The target is a transcriptional regulator HTH-type FeoC domain-containing protein from Paracoccaceae.

Target sequence: MLMDIRAYVQDRGRASLSDIALHFRRDPEALRGMLAHWVAKGTLRHQIAAPSCAKSTGCGGCSCDASGFETYEFIAPAAEFGS

Starting antibody Fv, with each chain numbered sequentially: VH: QVQLQESGAGLVKPSETLSLTCGVAGGSISGYLWSWIRQPPGKGLEWIGEIYVGVSPDYNPSLKSRVTISVDTSKSQFSLKLSSVTAADTAVYYCARDGGNSGYKPTLAYWGQGTLVTVSS VL: DIQMTQSPSILSASVGDRVTITCRASQSIYSYLAWYQQKPGKAPTLVIYDASTLQSGVPSRFSGTESGTEFTLTISSLQPDDFATYYCQQLYRYPTTFGQGTKLEIK

The two are predicted to dock like this:
């Protein structure tokens, strides 16, 4: 699972937690531990983006929930000088 | 420096279960990938599977129905069980650990010395 | 599964020779490639990881390069200690797979 999750994100450059969960058919919370492994290694970056509620208007029952989209981004190794 | 040592029975009867333990000294068992690899005499290397503490093991699909890898953090050990063995399972069995903080890839930086397991009646 | 095709299967060479061993992946593995050296009766030892990075303690005569899905291990001036079997391994996806090996033997 660990390599396949990293490979999935690396092939795409980044992926949302929901996309990863759908692809691997797993509960997003079960995946967080494995993704956190790669974040701790510096291979992935965990980002939470605020949801885009159509800029502005009050959202009494709309999808302005503050959970945001969680994404994991592949971080290329720092190889600018070849060492 | 982490040190790895395989132990277990060197002779196993056909249809029985091969059981090995890798003892881990000189380092934490958590935070690393722990692997089992085998090599039939005179042949190449085959990855059996691996485990990361707190995560379900991953297995070679060719062996998945017969293999179980587990970890015992209190004893600093991880284990291999391979059921229903045949003569084709005769091999040197190695345990290994990844390089840890050597970047983004789980390379097999540390290996045990290997143990021969012979499957014979 | 990602197939690793290693060539040659056997390489005969003399001390002082420059030798190359090639490993080709059946699909992209980026730089998730390791090289191992194995002497008879011994466990493999890591030589190169991340396709081109030398493991600590490995002599600088060893080097690794990649081009697309083709990976090369080079020994610039062969020493007696270098006669062994060499394996590549991809570590991009499960199952991780090894090449079939290259036996480097004295001519």
């Amino acid at each position: 699972m660990l390599m396949d999750i990293r490979a999935y994100v690396q092939d795409r450059g980044r992926a949302s937690l929901s996309d990863i969960a759908l692809h691997f058919r797993r509960d997003p919370e079960a995946l967080r531990g494995m993704l956190a492994h790669w974040v701790a290694k510096g291979t992935l970056r965990h980002q939470i983006a605020a949801p885009s509620c159509a800029k502005s208007t009050g959202c009494g029952g709309c999808s302005c929930d503050a959970s945001g989209f969680e994404t994991y981004e592949f971080i290329a190794p720092a190889a600018e000088f070849g060492s | 420096q982490v040190q790895l040592q395989e132990s277990g029975a060197g002779l196993v009867k056909p249809s029985e279960t091969l059981s090995l333990t890798c003892g881990v000294a000189g380092g934490s068992i958590s935070g690393y990938l722990w692997s089992w690899i085998r090599q039939p005499p005179g042949k190449g290397l085959e990855w059996i599977g691996e485990i990361y503490v707190g995560v379900s093991p991953d297995y070679n699909p060719s062996l998945k129905s017969r293999v179980t890898i587990s970890v015992d953090t209190s004893k600093s050990q991880f284990s291999l069980k391979l059921s229903s063995v045949t003569a084709a399972d005769t091999a040197v069995y190695y345990c290994a650990r990844d390089g840890g903080n050597s970047g983004y890839k789980p390379t097999l930086a540390y290996w045990g010395q290997g143990t021969l397991v012979t499957v014979s009646s | 599964d990602i197939q690793m095709t290693q060539s040659p299967s056997i390489l005969s060479a003399s001390v002082g020779d420059r030798v190359t061993i090639t490993c080709r992946a059946s699909q992209s593995i980026y730089s998730y490639l390791a090289w191992y050296q194995q002497k008879p009766g011994k466990a493999p030892t890591l030589v190169i990881y991340d396709a081109s990075t030398l493991q600590s303690g490995v002599p600088s005569r060893f080097s690794g390069t990649e081009s697309g899905t083709e990976f090369t291990l080079t020994i610039s001036s062969l020493q007696p200690d270098d006669f062994a079997t060499y394996y590549c391994q991809q570590l991009y996806r499960y199952p991780t797979t090894f090449g079939q090996g290259t036996k480097l033997e004295i001519k």

All structures and binding outcomes here were predicted computationally, and none has been measured.

Trial 1 combined heavy-chain G31Y with light-chain Y94I, and lost to the starting design on predicted affinity. Heavy-chain G31 had only grazed target K41, while light-chain Y94 had rested against target M1, M3 and D4. The variant could not be placed reliably on the target, so its contacts offered no explanation, and neither mutation could be singled out.

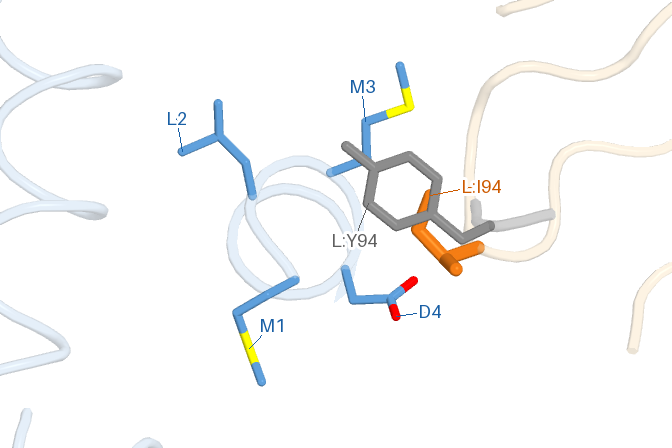
Light-chain Y94I beside target M1 to D4, with the old side chain in gray, the new one in orange and target residues in blue. In every panel, a dashed line is a polar contact in that particular model; the text goes by what most predictions agree on, which may be fewer bonds.

Trial 2 paired heavy-chain L33I with light-chain Y92H and, according to the prediction, made the binder no better or worse at holding the target. The histidine gave up the tyrosine's hydrogen bonds to target A7 and D11 but added one to target R6, perhaps compensating. Heavy-chain position 33 stayed peripheral.

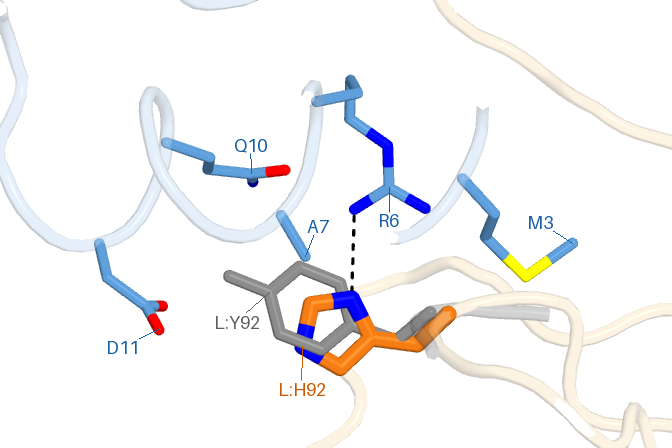
Light-chain Y92H with target M3, R6, A7, Q10 and D11.

In trial 3, heavy-chain G100N and light-chain Y30V left the modelled complex about as stable as before. The asparagine lost a backbone hydrogen bond to target K41, and the short valine lost the bond to target D11 and scarcely reached Q10. These contacts appeared dispensable.

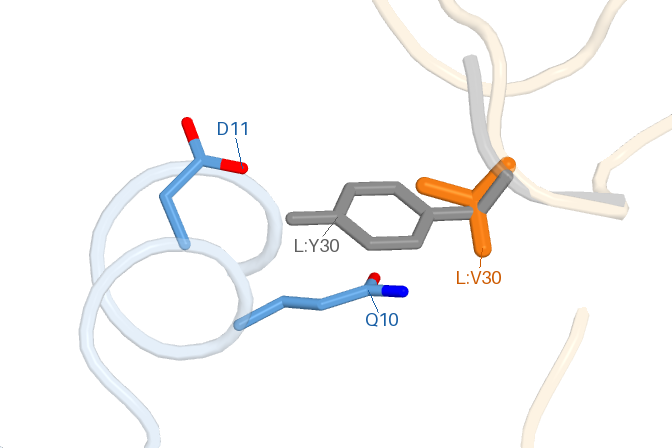
Light-chain Y30V with target Q10 and D11.

Trial 4, light-chain Y94E, won on predicted affinity and replaced the starting design as the running best. The glutamate kept the packing against target M1 and M3 and added hydrogen bonds to the backbone of M1 through D4. A target helix begins here, and the exposed NH groups at the start of a helix welcome a carboxylate. That capping probably outweighed repulsion from target D4.

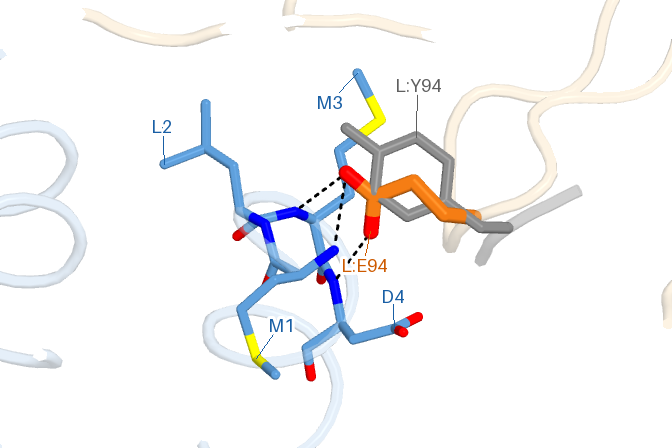
Light-chain Y94E with target M1, L2, M3 and D4.

Trial 5, heavy-chain D58F, was predicted to hold the target about equally well. The phenylalanine still lay against target M1 but could not hydrogen-bond to its backbone as the aspartate had. Its larger nonpolar surface may have made up the difference.

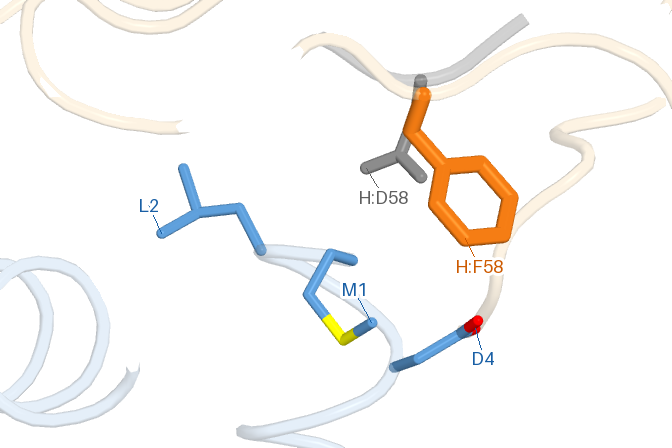
Heavy-chain D58F with target M1, L2 and D4.

In trial 6, heavy-chain N101W left the computed stability essentially unchanged. Like the asparagine, the tryptophan merely brushed target K41, so the extra bulk apparently found little to grip.

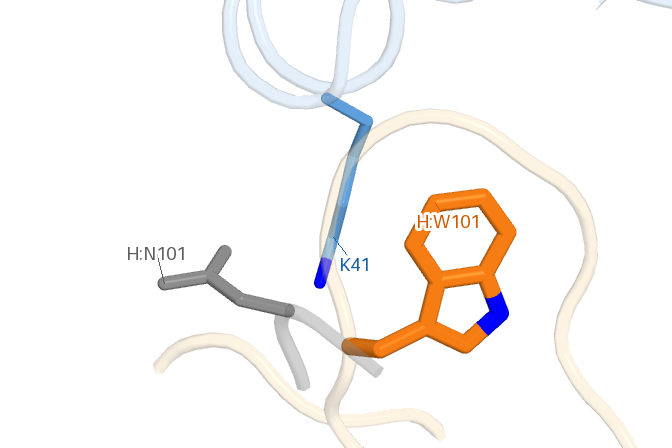
Heavy-chain N101W with target K41.

Trial 7 brought heavy-chain Y52L and P106D, which beat the running best on predicted affinity and were carried forward. The leucine stayed against target H37 but lost the hydrogen bond to it and the packing with target L2. The aspartate kept the proline's contact with target W38, though not with M3. Meanwhile, heavy-chain V55 reached target G33, and heavy-chain D58 bonded to the backbone of target L2. These mixed changes did not clearly explain the gain.

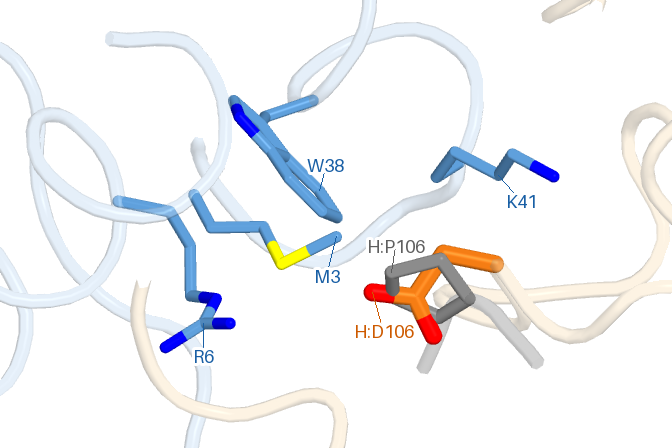
Heavy-chain P106D with target M3, R6, W38 and K41.

Trial 8, heavy-chain E50R with D98G, made the predicted hold neither better nor worse. The arginine settled against target L2, which the glutamate had hardly reached, while the glycine removed a salt bridge to target K41. The effects may have cancelled.

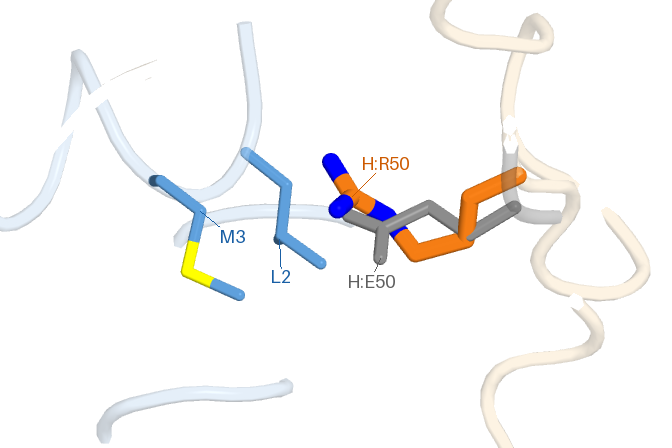
Heavy-chain E50R with target L2 and M3.

In trial 9, heavy-chain L52I and light-chain R93Q greatly destabilized the modelled complex. The leucine had leaned on target H37, and the arginine had lain against target A7 and formed a salt bridge with D11. No dependable bound structure emerged, so this trial alone could not separate the altered branching from the lost charge.

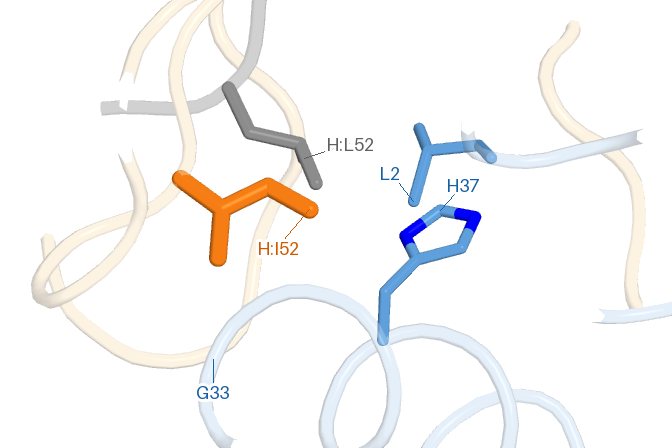
Heavy-chain L52I with target L2, G33 and H37.

Trial 10, light-chain R93A alone, lost heavily to the running best on predicted affinity. Again the binder had no reliable placement. Alanine has neither the arginine's reach along target A7 nor its charge to complement target D11. Removing the arginine was enough for a large drop, and so might also have explained trial 9.

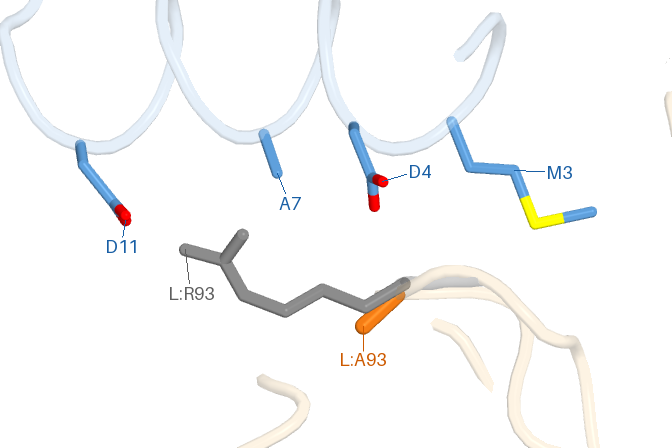
Light-chain R93A laid onto the earlier design's pose, with target M3, D4, A7 and D11.

Trial 11, heavy-chain K105S, made the binder better at holding the target in the prediction, and was kept. The lysine had only skimmed target K41, and the serine only skimmed target W38 and K41, so direct contacts did not account for the gain. Removing a positive charge near the target's lysine may have eased repulsion.

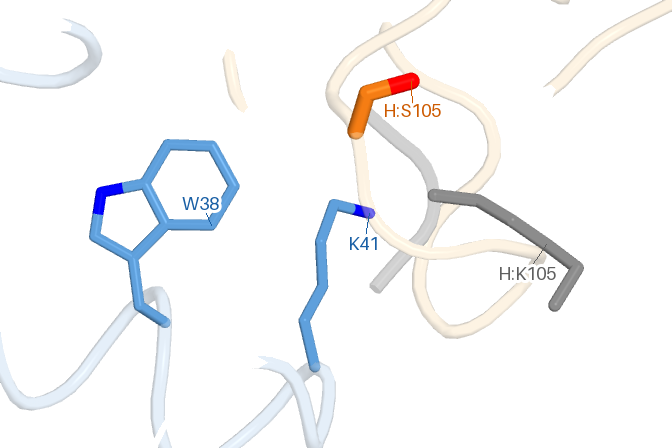
Heavy-chain K105S with target W38 and K41.

In trial 12, heavy-chain G103P and light-chain E94D stabilized the predicted complex, giving a new running best. The proline's backbone bonded to target T43, and neighboring heavy-chain S102 and Y104 gained backbone bonds to target K41 and R6, respectively, although some other heavy-chain contacts lapsed. The shorter aspartate kept the helix cap, bonding to the backbone of target M1 through D4. A stiffer CDR-H3 loop, a snugger cap or both could have helped.

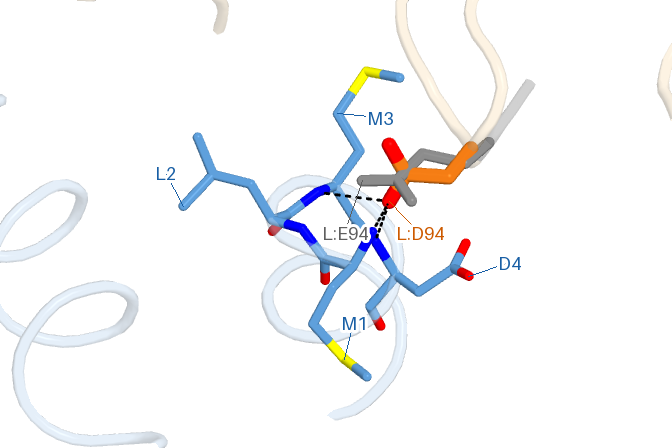
Light-chain E94D with target M1, L2, M3 and D4.

Trial 13, light-chain R93M with D94K, fell far behind the running best on predicted affinity. The methionine lost the salt bridge to target D11 and made only glancing contacts. The lysine kept a bond from its own backbone to target D4 but lost the cap, as expected of a positive side chain at the start of a helix. Both mutations plausibly contributed.

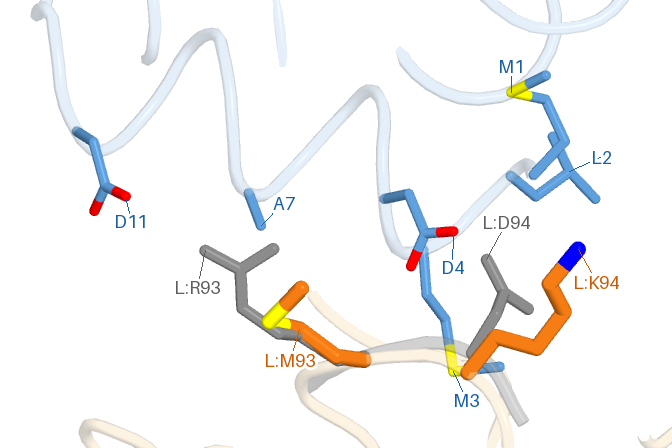
Light-chain R93M and D94K with target M1 to D4, A7 and D11.

Trial 14, light-chain Y30H, made no real difference to the predicted hold. The tyrosine had rested on target Q10, whereas the histidine only grazed target Q10 and F81. As in trial 3, this position seemed tolerant.

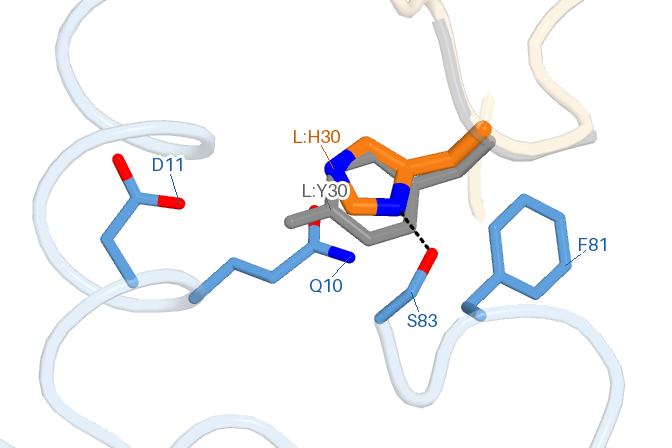
Light-chain Y30H with target Q10, D11, F81 and S83.

In trial 15, heavy-chain D106Q destabilized the modelled complex. In the running best, the aspartate by now had a hydrogen bond to target H37 and a salt bridge to K41. The neutral glutamine lost both and lay against target W38 instead. Together with trial 11, this suggested that the patch preferred a more negative partner.

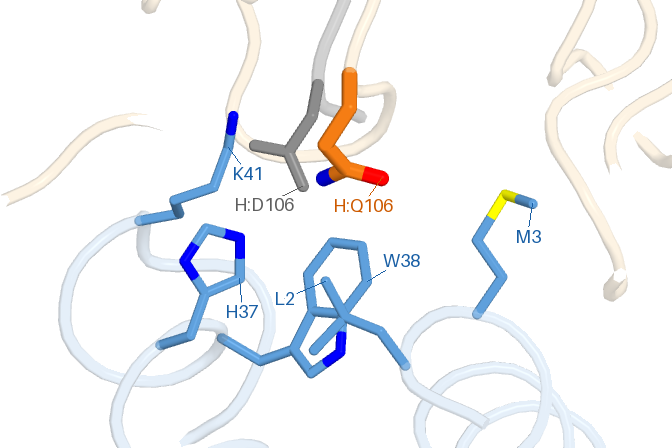
Heavy-chain D106Q with target L2, M3, H37, W38 and K41.

Trial 16, light-chain R93K, tied with the running best on predicted affinity and was not kept. The lysine stayed against target A7 but lacked the salt bridge to D11. Since every variant with a neutral residue here had fared far worse, a long, positive side chain near the target's aspartates seemed to matter more than that particular bridge.

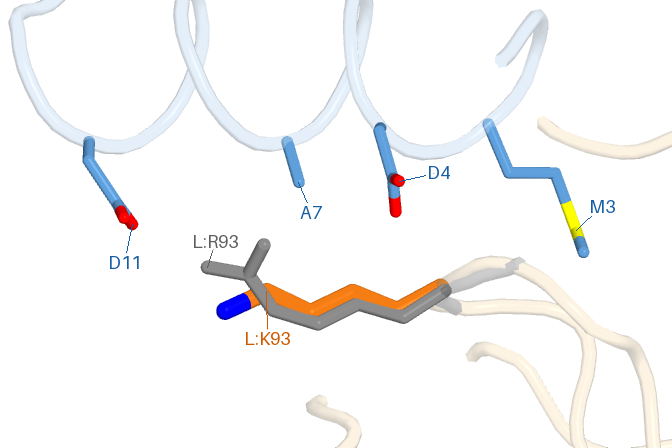
Light-chain R93K with target M3, D4, A7 and D11.

The best design overall came from trial 12. It carried heavy-chain Y52L, G103P, K105S and P106D, plus light-chain Y94D. Its interface was modelled with confidence, and it was predicted to bind far better than the starting design.

Its sequence: VH: QVQLQESGAGLVKPSETLSLTCGVAGGSISGYLWSWIRQPPGKGLEWIGEILVGVSPDYNPSLKSRVTISVDTSKSQFSLKLSSVTAADTAVYYCARDGGNSPYSDTLAYWGQGTLVTVSS VL: DIQMTQSPSILSASVGDRVTITCRASQSIYSYLAWYQQKPGKAPTLVIYDASTLQSGVPSRFSGTESGTEFTLTISSLQPDDFATYYCQQLYRDPTTFGQGTKLEIK

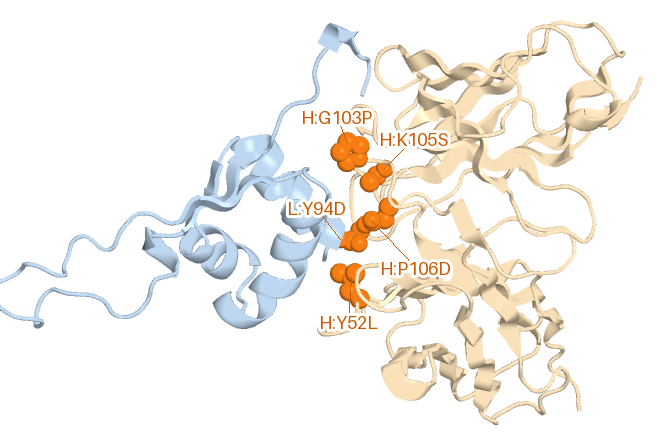
The whole final complex, with the target in pale blue, the binder in pale orange and side chains that differ from the start as orange spheres.

Along the target's first helix, the predictions favored neighboring opposite charges on the binder. Light-chain position 94 did best with an acidic side chain capping target M1 to D4, and position 93 with arginine or lysine lying against target A7. Light-chain Y32, L91 and Y92 supported these by engaging target R6 and its neighbors.

Around target H37 and K41, the predictions favored aspartate at heavy-chain 106 and a small, neutral serine over lysine at 105. Leucine at heavy-chain 52, against target L2 and H37, and proline at heavy-chain 103, beside target T43, also belonged to the best design, though neither was introduced alone. Extra aromatic bulk at heavy-chain 58 or 101 brought no predicted benefit. The changes to avoid, by these predictions, were neutralizing light-chain 93 or heavy-chain 106 and, probably, giving up the acidic cap at light-chain 94.